Student: The target is an ArsR-family DNA-binding transcriptional regulator.

Its sequence is: MANQLSQLDQVFAALADPTRRAIVMRLCAGEASVGELADPFDMALPSFMKHIHVLEQSGLLQSEKSGRVRTCRLSPDALLSAEDWFQHQRAIWEARLDRFEAYVMKLKKERAAAKRPSKSAEKTTNKPSKRKGTE

The starting antibody Fv is: VH: EVQLVESGGGLVQPGGSLKLSCAASGFTFSSAWIHWVRQASGKGLEWVGRILTRLFEYATAYAASMRGRLTISRDDSKNTAFLQMNSLKSDDTAMYYCVIRGANKPHQWGQGTLVTVSS VL: DIVMTQSPLSLSVTPGEPASISCRSSQSLLSGNGKNQLEWYLQKPGQSPQPLIYLASNRASGVPDRFSGSGSGTDFTLKIIRVEAEDAGTYYCMQDFQFPLTFGQGTRLEIK

Computed backbone of the complex, before any changes:
């Protein structure tokens, strides 16, 4: 449990940066070299590699060097864990709101029952009834 | 319980197109990553591609052999995922499964829909 | 791509006897959170694959305790303590450590 909490903390810390979020989103569409990932950014390669290192330590990506090319790939486990955390929180709050809604509906029903009109006597005397037979 | 029902398979000529559907129930569809996996008769399993959730802008990825011929999409309001296949070849003949996963759970598989590409 | 290699590819077992299937990956499946991203499936004739084991060692819901998974890194094993007739079919390992997801070639288990 402690390692999982620490890993999730690292994932959120890594995603708190717009550069790193853009890198992750690009990798959602498939693997890419470090060069391809760096192209959209106006920064020196050593500075860009710091972002890659943070993402690797968080478990969000993995990289592998083959010759002169370093290829990065998205790691499903870390990303899915963050999404699951959000879904869990959403489910908790939806359950709280459902209980509150049920309580409000109970109060409305009790309020309507207590306010049941005693003054709504029979009001249908204006409707024409069958004529008296003759006589 | 989780149910995944694929449909839209059938017989199609080489070069043709086909759109498969995966109707889902029993779980929060909008939170699930959707994969397509295929299996040719008497053969092993091959991942075809996947689509992520709205959180990740529905990003798609495809097997290298299928790139350019497939489009995976989803409609979260209908709990349905789709696999559009174009320029079909005879070696695309296979059972196609939709497969889902949430965190800390095993992948769940549909029953599959058969695609036959033959003249 | 991560290559998954199963052995044996075919296995014939007498009811009540144990069975063991090996799966080896071309790279480690151990993620940063200490979990191995490896699943085992059974595909019975005419059916879709059914999950047996996830995260290398956790039994999926409804799977009998005679099935167990073990291993870490690159070497994984599925064991069946006492094989029953209903266990016949083809067993696959799969990694979800990275995309694309890849599968072992399958192990056909036959009951004598």
């Amino acid at each position: 449990m402690a390692n999982q909490l620490s890993q999730l903390d690292q994932v959120f810390a890594a995603l708190a940066d717009p550069t790193r979020r853009a890198i992750v989103m690009r990798l959602c569409a498939g693997e890419a070299s470090v060069g391809e990932l760096a192209d959209p950014f106006d920064m020196a390669l050593p500075s860009f590699m710091k972002h890659i290192h943070v993402l690797e330590q968080s478990g969000l990506l993995q990289s592998e060097k083959s010759g002169r090319v370093r290829t990065c790939r998205l790691s499903p486990d870390a990303l899915l864990s963050a999404e699951d955390w959000f879904q869990h929180q959403r489910a908790i709050w939806e359950a709280r709101l459902d209980r509150f809604e049920a309580y409000v509906m109970k109060l409305k029903k009790e309020r309507a029952a207590a306010k049941r009109p005693s003054k709504s006597a029979e009001k249908t005397t204006n409707k024409p009834s069958k004529r008296k037979g003759t006589e | 319980e989780v149910q995944l029902v694929e449909s839209g398979g059938g017989l199609v000529q080489p070069g043709g197109s086909l759109k498969l559907s995966c109707a889902a129930s029993g779980f929060t569809f909008s939170s699930a990553w959707i994969h397509w996996v295929r299996q040719a008769s008497g053969k092993g399993l091959e991942w075809v591609g996947r689509i992520l959730t709205r959180l990740f802008e529905y990003a798609t990825a495809y097997a290298a052999s299928m790139r350019g011929r497939l489009t995976i999409s989803r409609d979260d309001s209908k709990n349905t995922a789709f696999l559009q296949m174009n320029s079909l070849k005879s070696d695309d003949t296979a059972m196609y499964y939709c497969v889902i996963r949430g965190a800390n759970k095993p992948h769940q598989w549909g029953q599959g829909t058969l695609v036959t590409v033959s003249s | 791509d991560i290559v998954m290699t199963q052995s044996p590819l075919s296995l014939s077992v007498t009811p009540g006897e144990p069975a063991s299937i090996s799966c080896r990956s071309s790279q480690s499946l151990l993620s940063g959170n200490g979990k191995n991203q490896l699943e085992w499936y059974l595909q019975k004739p005419g059916q879709s694959p059914q999950p047996l084991i996830y995260l290398a060692s956790n039994r999926a819901s409804g799977v009998p305790d005679r099935f167990s998974g073990s291993g870490s890194g690159t070497d994984f094993t599925l064991k069946i303590i006492r094989v029953e007739a209903e266990d016949a079919g083809t067993y696959y390992c799969m990694q979800d450590f990275q995309f694309p997801l890849t599968f072992g070639q399958g192990t056909r288990l036959e009951i004598k």

Tutor: All structures and binding outcomes here are computational estimates, and none has been measured.

Student: With each chain numbered sequentially, does VH p.Ser31His plus VH p.Thr53Lys impair binding?

Tutor: Yes, predicted binding is greatly impaired. In the parent, the best design so far, VH Ser31 rests against target Gln87 and VH Thr53 hydrogen-bonds to target Glu83. The variant has no reliable modelled placement, and neither swap can be blamed alone.

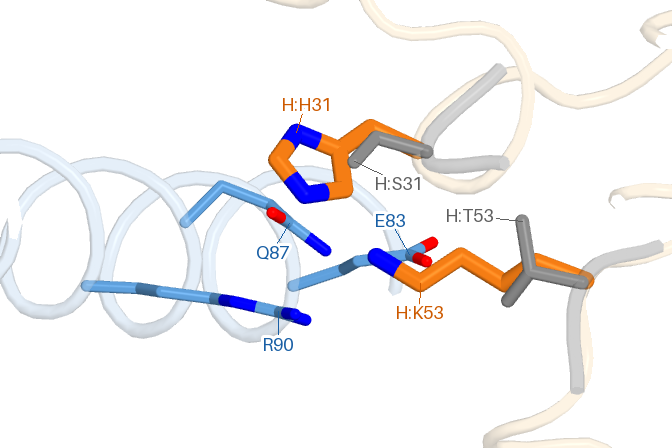
VH p.Ser31His and p.Thr53Lys overlaid on the parent's pose, with old side chains gray, new ones orange and target Glu83, Gln87 and Arg90 blue. These views use one predicted model apiece and draw its polar contacts as dashes; the text follows the consensus of the predictions, so the two can differ.

Student: Assume VH p.Leu52Arg is introduced. Is binding predicted to drop?

Tutor: Yes, it's predicted to drop sharply. VH Leu52 lies against target Cys28, a snug spot that probably suits a long, charged arginine poorly, though the variant's contacts are uncertain.

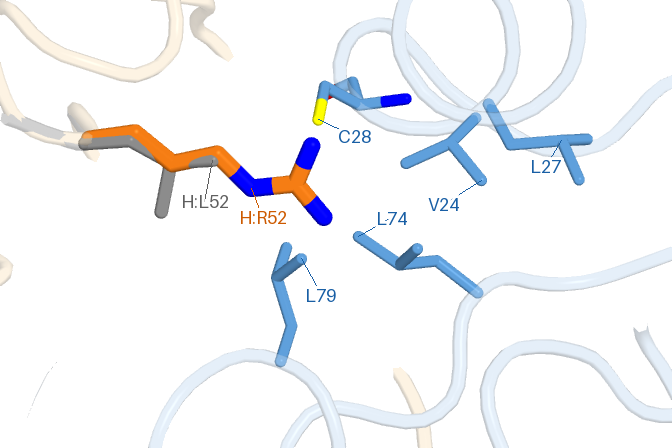
VH p.Leu52Arg overlaid on the parent's pose, with target Cys28, Leu74 and Leu79.

Student: True or false: VH p.Phe56Asp with VL p.Asp96Val would outperform the parent.

Tutor: False, it's expected to underperform badly. VH Phe56 contacts target Met25, Leu79 and Glu83, while VL Asp96 only grazes target Pro76. An aspartate might be repelled by target Glu83, but the swaps come together and yield no trustworthy structure.

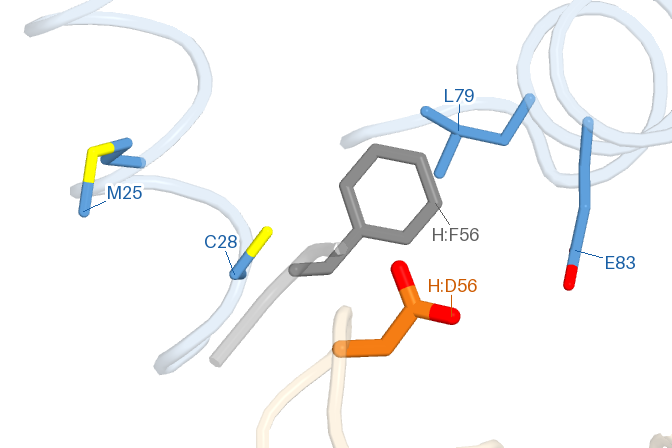
VH p.Phe56Asp with target Met25, Cys28, Leu79 and Glu83.

Student: Would VH p.Arg50Ser hurt the binder's grip?

Tutor: Yes, the modelled grip weakens greatly. VH Arg50 hydrogen-bonds to the backbone of target Cys28. The variant can't be placed reliably, but serine is presumably too short to make that bond.

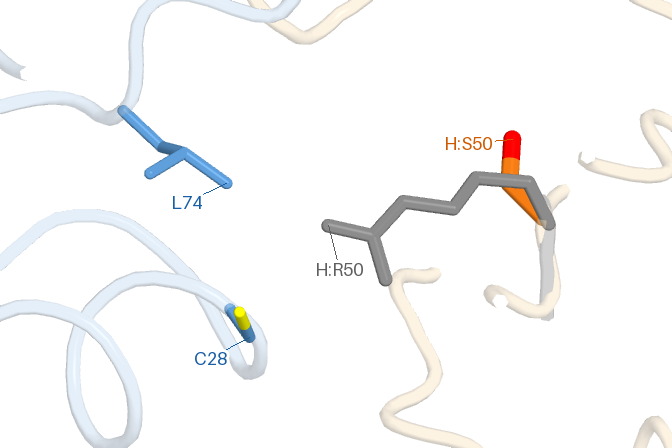
VH p.Arg50Ser overlaid on the parent's pose, with target Cys28 and Leu74.

Student: Does VH p.Trp33Ile with VH p.Thr53Lys impair binding?

Tutor: Yes, predicted binding is impaired. VH Trp33 covers target Pro76, Leu79 and Leu80 and hydrogen-bonds to target Glu83; isoleucine keeps only the Leu80 contact. VH Lys53 replaces threonine's hydrogen bond to target Glu83 with a salt bridge, while VH Leu55 and Phe56 lose that glutamate. The new charge pair apparently can't offset the combined losses.

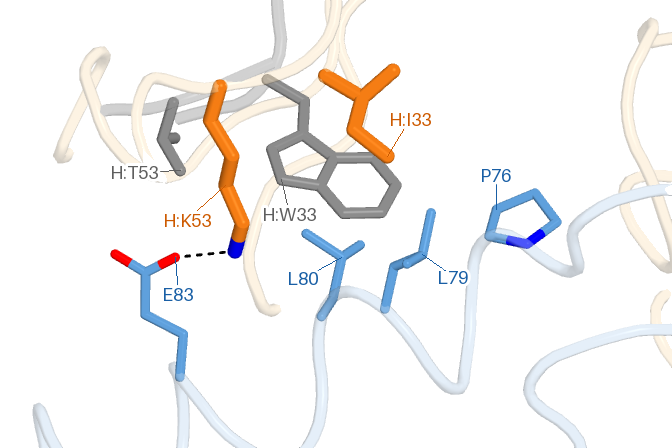
VH p.Trp33Ile and p.Thr53Lys with target Pro76, Leu79, Leu80 and Glu83.

Student: Suppose VH p.Phe56Met is introduced. Is binding predicted to drop?

Tutor: No, it's predicted to stay about level, so the parent stays. Methionine loses target Met25 and Glu83 but keeps Leu79, and VL Phe99 picks up target Leu74. A hydrophobic side chain against target Leu79 may be enough here.

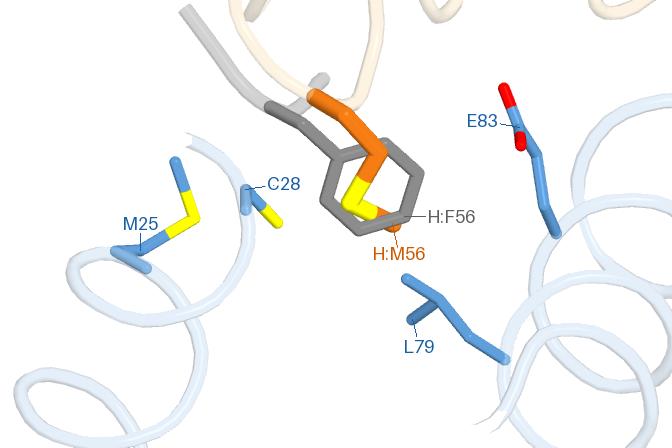
VH p.Phe56Met with target Met25, Cys28, Leu79 and Glu83.

Student: True or false: VH p.Leu55Gly with VH p.Gly102Arg would outperform the parent.

Tutor: True, it's predicted to bind better and becomes the parent. VH Gly55 gives up leucine's contact with target Glu83, and VH Arg102, like the glycine before it, only brushes target Leu80. Elsewhere, VL Phe97 gains a backbone hydrogen bond to target Ser75 and VL Phe99 meets target Leu74, though VL Asp1 nears the like-charged target Glu31. The swapped residues' own contacts don't explain the gain.

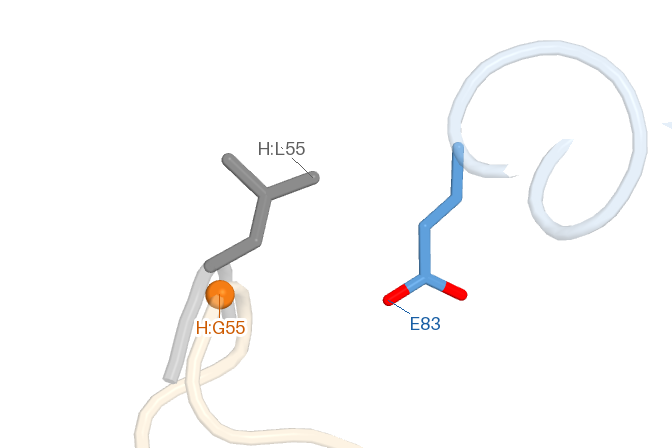
VH p.Leu55Gly with target Glu83.

Student: Would VL p.Asn33Ser hurt the grip?

Tutor: No, predicted binding holds roughly steady, and the swap isn't kept. Serine preserves the hydrogen bond to target Asp77 but loses target Gln7. VL Ser31 also bonds to that aspartate, while the new contacts with target Ser75 and Leu74 disappear, so gains and losses may cancel.

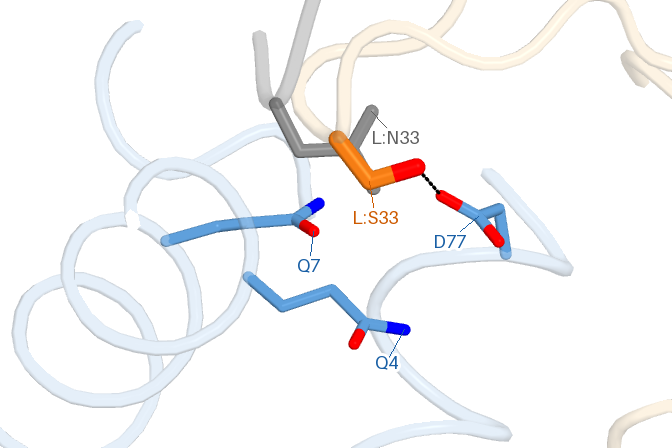
VL p.Asn33Ser with target Gln4, Gln7 and Asp77.

Student: Does VH p.Thr53Asn with VL p.Asp96Ala impair binding?

Tutor: Yes, computed binding is severely impaired. VH Asn53 still hydrogen-bonds to target Glu83 but no longer nestles against it, and that glutamate also loses its bond from VH Trp33 and its contact with VH Phe56. VL residue 96 only skims target Pro76 either way. Disruption around the glutamate is a plausible cause, though the VL swap may contribute.

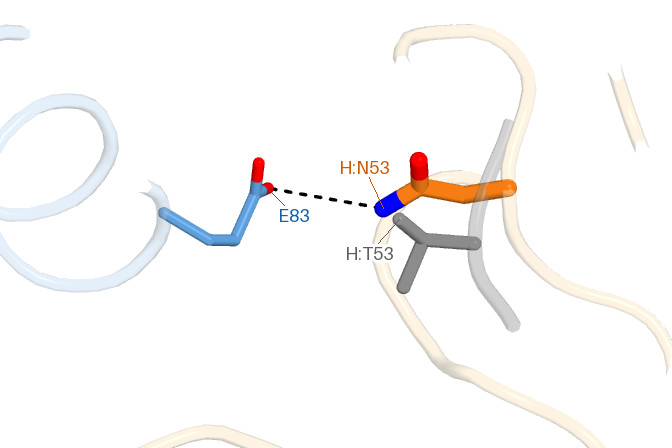
VH p.Thr53Asn with target Glu83.

Student: Assume VH p.Ser31Asp and VH p.Thr53Ile are introduced. Is binding predicted to drop?

Tutor: Yes, it's predicted to fall steeply, with no dependable pose. In this parent, VH Ser31 hydrogen-bonds to target Gln87 and VH Thr53 to target Glu83. Isoleucine lacks threonine's hydroxyl, and aspartate brings negative charge toward an acidic stretch of helix; either could hurt.

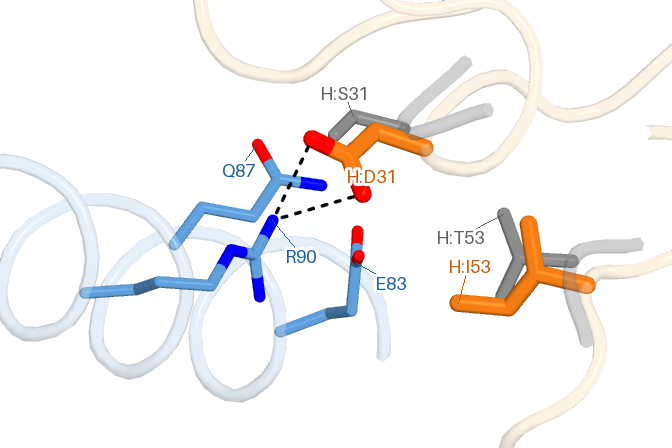
VH p.Ser31Asp and p.Thr53Ile with target Glu83, Gln87 and Arg90.

Student: True or false: VH p.Ser31Tyr would outperform the parent.

Tutor: False, the two roughly tie in the predictions, so serine stays. Serine's hydrogen bond to target Gln87 gives way to a backbone hydrogen bond and packing with the same residue. There seems to be room for a ring, but little reward.

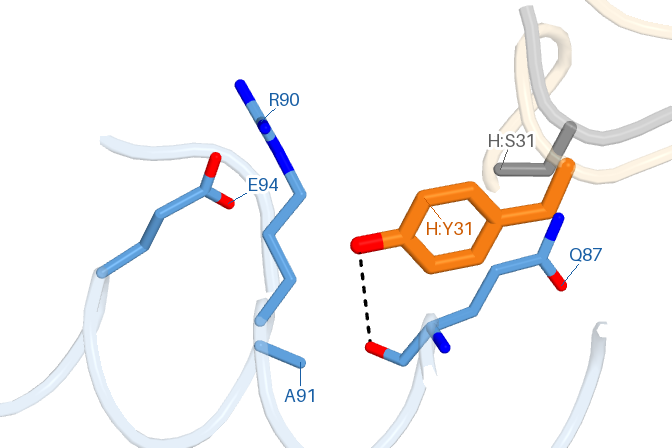
VH p.Ser31Tyr with target Gln87, Arg90, Ala91 and Glu94.

Student: Would VH p.Trp33Thr with VH p.Ala59Leu hurt the grip?

Tutor: Yes, it's expected to weaken drastically, and no convincing complex emerges. Threonine probably can't span target Pro76, Leu79 and Leu80 as tryptophan does, and leucine might crowd target Cys28 where VH Ala59 fits. Their effects can't be separated.

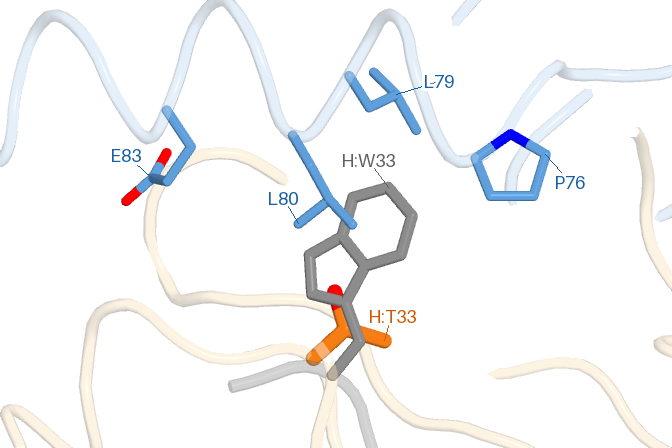
VH p.Trp33Thr with target Pro76, Leu79, Leu80 and Glu83.

Student: Does VL p.Gly32Lys impair binding?

Tutor: No, it improves predicted binding and joins the parent. The glycine in CDR-L1 hardly reaches target Gln7, whereas lysine lies against target Gln7, Gln57 and Gly59. That added reach seems to outweigh losing the backbone bond between VL Phe97 and target Ser75.

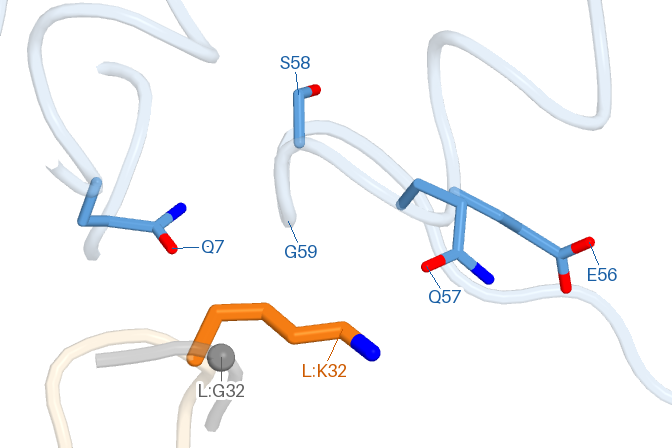
VL p.Gly32Lys with target Gln7, Glu56, Gln57 and Gly59.

Student: Suppose VH p.Ala103Arg and VL p.Phe97Leu are introduced. Is binding predicted to drop?

Tutor: Yes, it's predicted to drop. VH Arg103 keeps alanine's contacts with target Leu80 and Asp84 and adds Ser81. VL Leu97 stays on target Gln62 and regains the backbone bond to target Ser75. However, VL Gln37 loses its hydrogen bond to target Asp77, which may matter more than those additions.

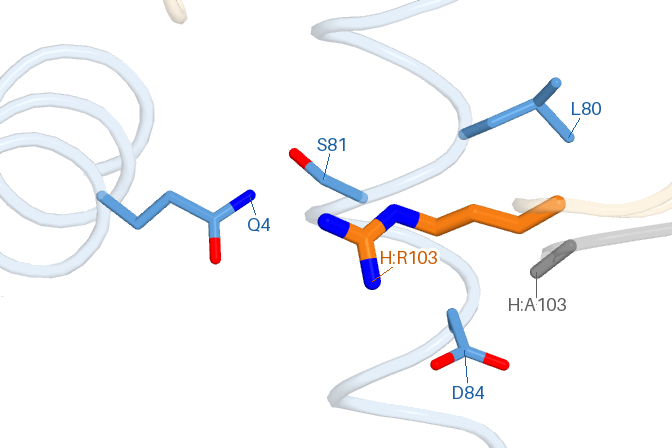
VH p.Ala103Arg with target Leu80, Ser81 and Asp84.

Student: True or false: VH p.Leu52Glu with VH p.Arg101Ser would outperform the parent.

Tutor: False, it's predicted to fall far short, and its placement is unresolved. Glutamate puts a charge where VH Leu52 meets target Cys28, and serine shortens the side chain with which VH Arg101 reaches target Leu80. Either might cost useful packing.

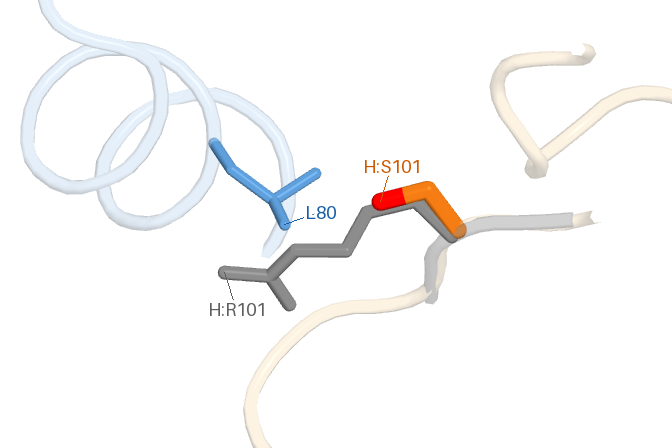
VH p.Arg101Ser overlaid on the parent's pose, with target Leu80.

Student: Would VH p.Gly55Leu with VL p.Asn33Ser hurt the grip?

Tutor: No, the modelled grip improves, and both swaps are kept. Glycine has no stable target contact, while the restored VH Leu55 touches target Glu83 and Phe86. VL Ser33 retains target Gln7 and the bond to target Asp77, which VL Ser31 now also touches. The serine swap alone ties in an earlier parent, hinting that leucine helps, but that parent lacks the neighbouring VL Lys32, so credit is uncertain.

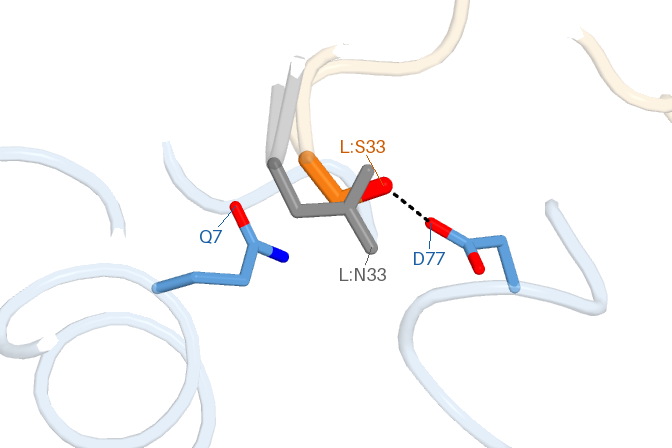
VL p.Asn33Ser with target Gln7 and Asp77.

Student: Does VH p.Leu52Ala impair binding?

Tutor: Yes, predicted binding suffers greatly. Alanine loses leucine's contact with target Cys28. VH Phe56 picks up target Met25 and Cys28, VH Trp33 trades target Pro76 for Leu74, and both let go of target Glu83. This suggests that leucine also holds its aromatic neighbours in place.

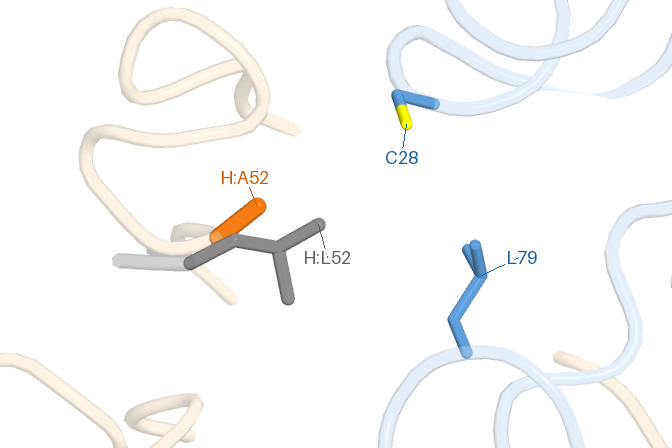
VH p.Leu52Ala with target Cys28 and Leu79.

Student: Which design is best overall?

Tutor: The current parent, predicted to bind far better than the start. It carries VH p.Gly102Arg, VL p.Gly32Lys and VL p.Asn33Ser, with VH Leu55 restored.

Its sequence is: VH: EVQLVESGGGLVQPGGSLKLSCAASGFTFSSAWIHWVRQASGKGLEWVGRILTRLFEYATAYAASMRGRLTISRDDSKNTAFLQMNSLKSDDTAMYYCVIRRANKPHQWGQGTLVTVSS VL: DIVMTQSPLSLSVTPGEPASISCRSSQSLLSKSGKNQLEWYLQKPGQSPQPLIYLASNRASGVPDRFSGSGSGTDFTLKIIRVEAEDAGTYYCMQDFQFPLTFGQGTRLEIK

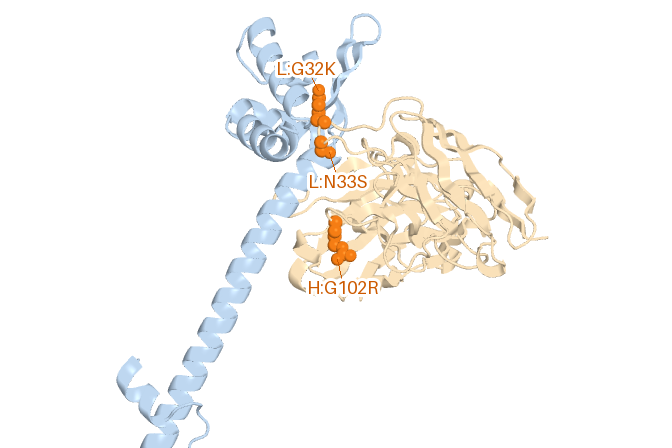
The final complex, with the target pale blue, the binder pale orange and side chains that differ from the start as orange spheres.

Student: What does this target want from a binder?

Tutor: The predictions favor a large aromatic, VH Trp33, over target Pro76, Leu79 and Leu80, with both it and the small hydroxyl-bearing VH Thr53 hydrogen-bonding to target Glu83. At target Cys28, they favor hydrophobic VH Leu52 and the long hydrogen-bond donor VH Arg50. Hydrophobic side chains suit VH positions 55 and 56, the latter accepting phenylalanine or methionine, while VH position 31 takes serine or tyrosine. In VL, they favor lysine's reach at position 32 and polar Ser31, Ser33 and Gln37 around target Asp77.

They argue against shortening VH Arg50 and against shrinking or charging VH Leu52. Replacing VH Trp33, Thr53 or Arg101, enlarging VH Ala59 or Ala103, or adding acidic residues near target Glu83 also looks risky, though that evidence comes only from paired swaps.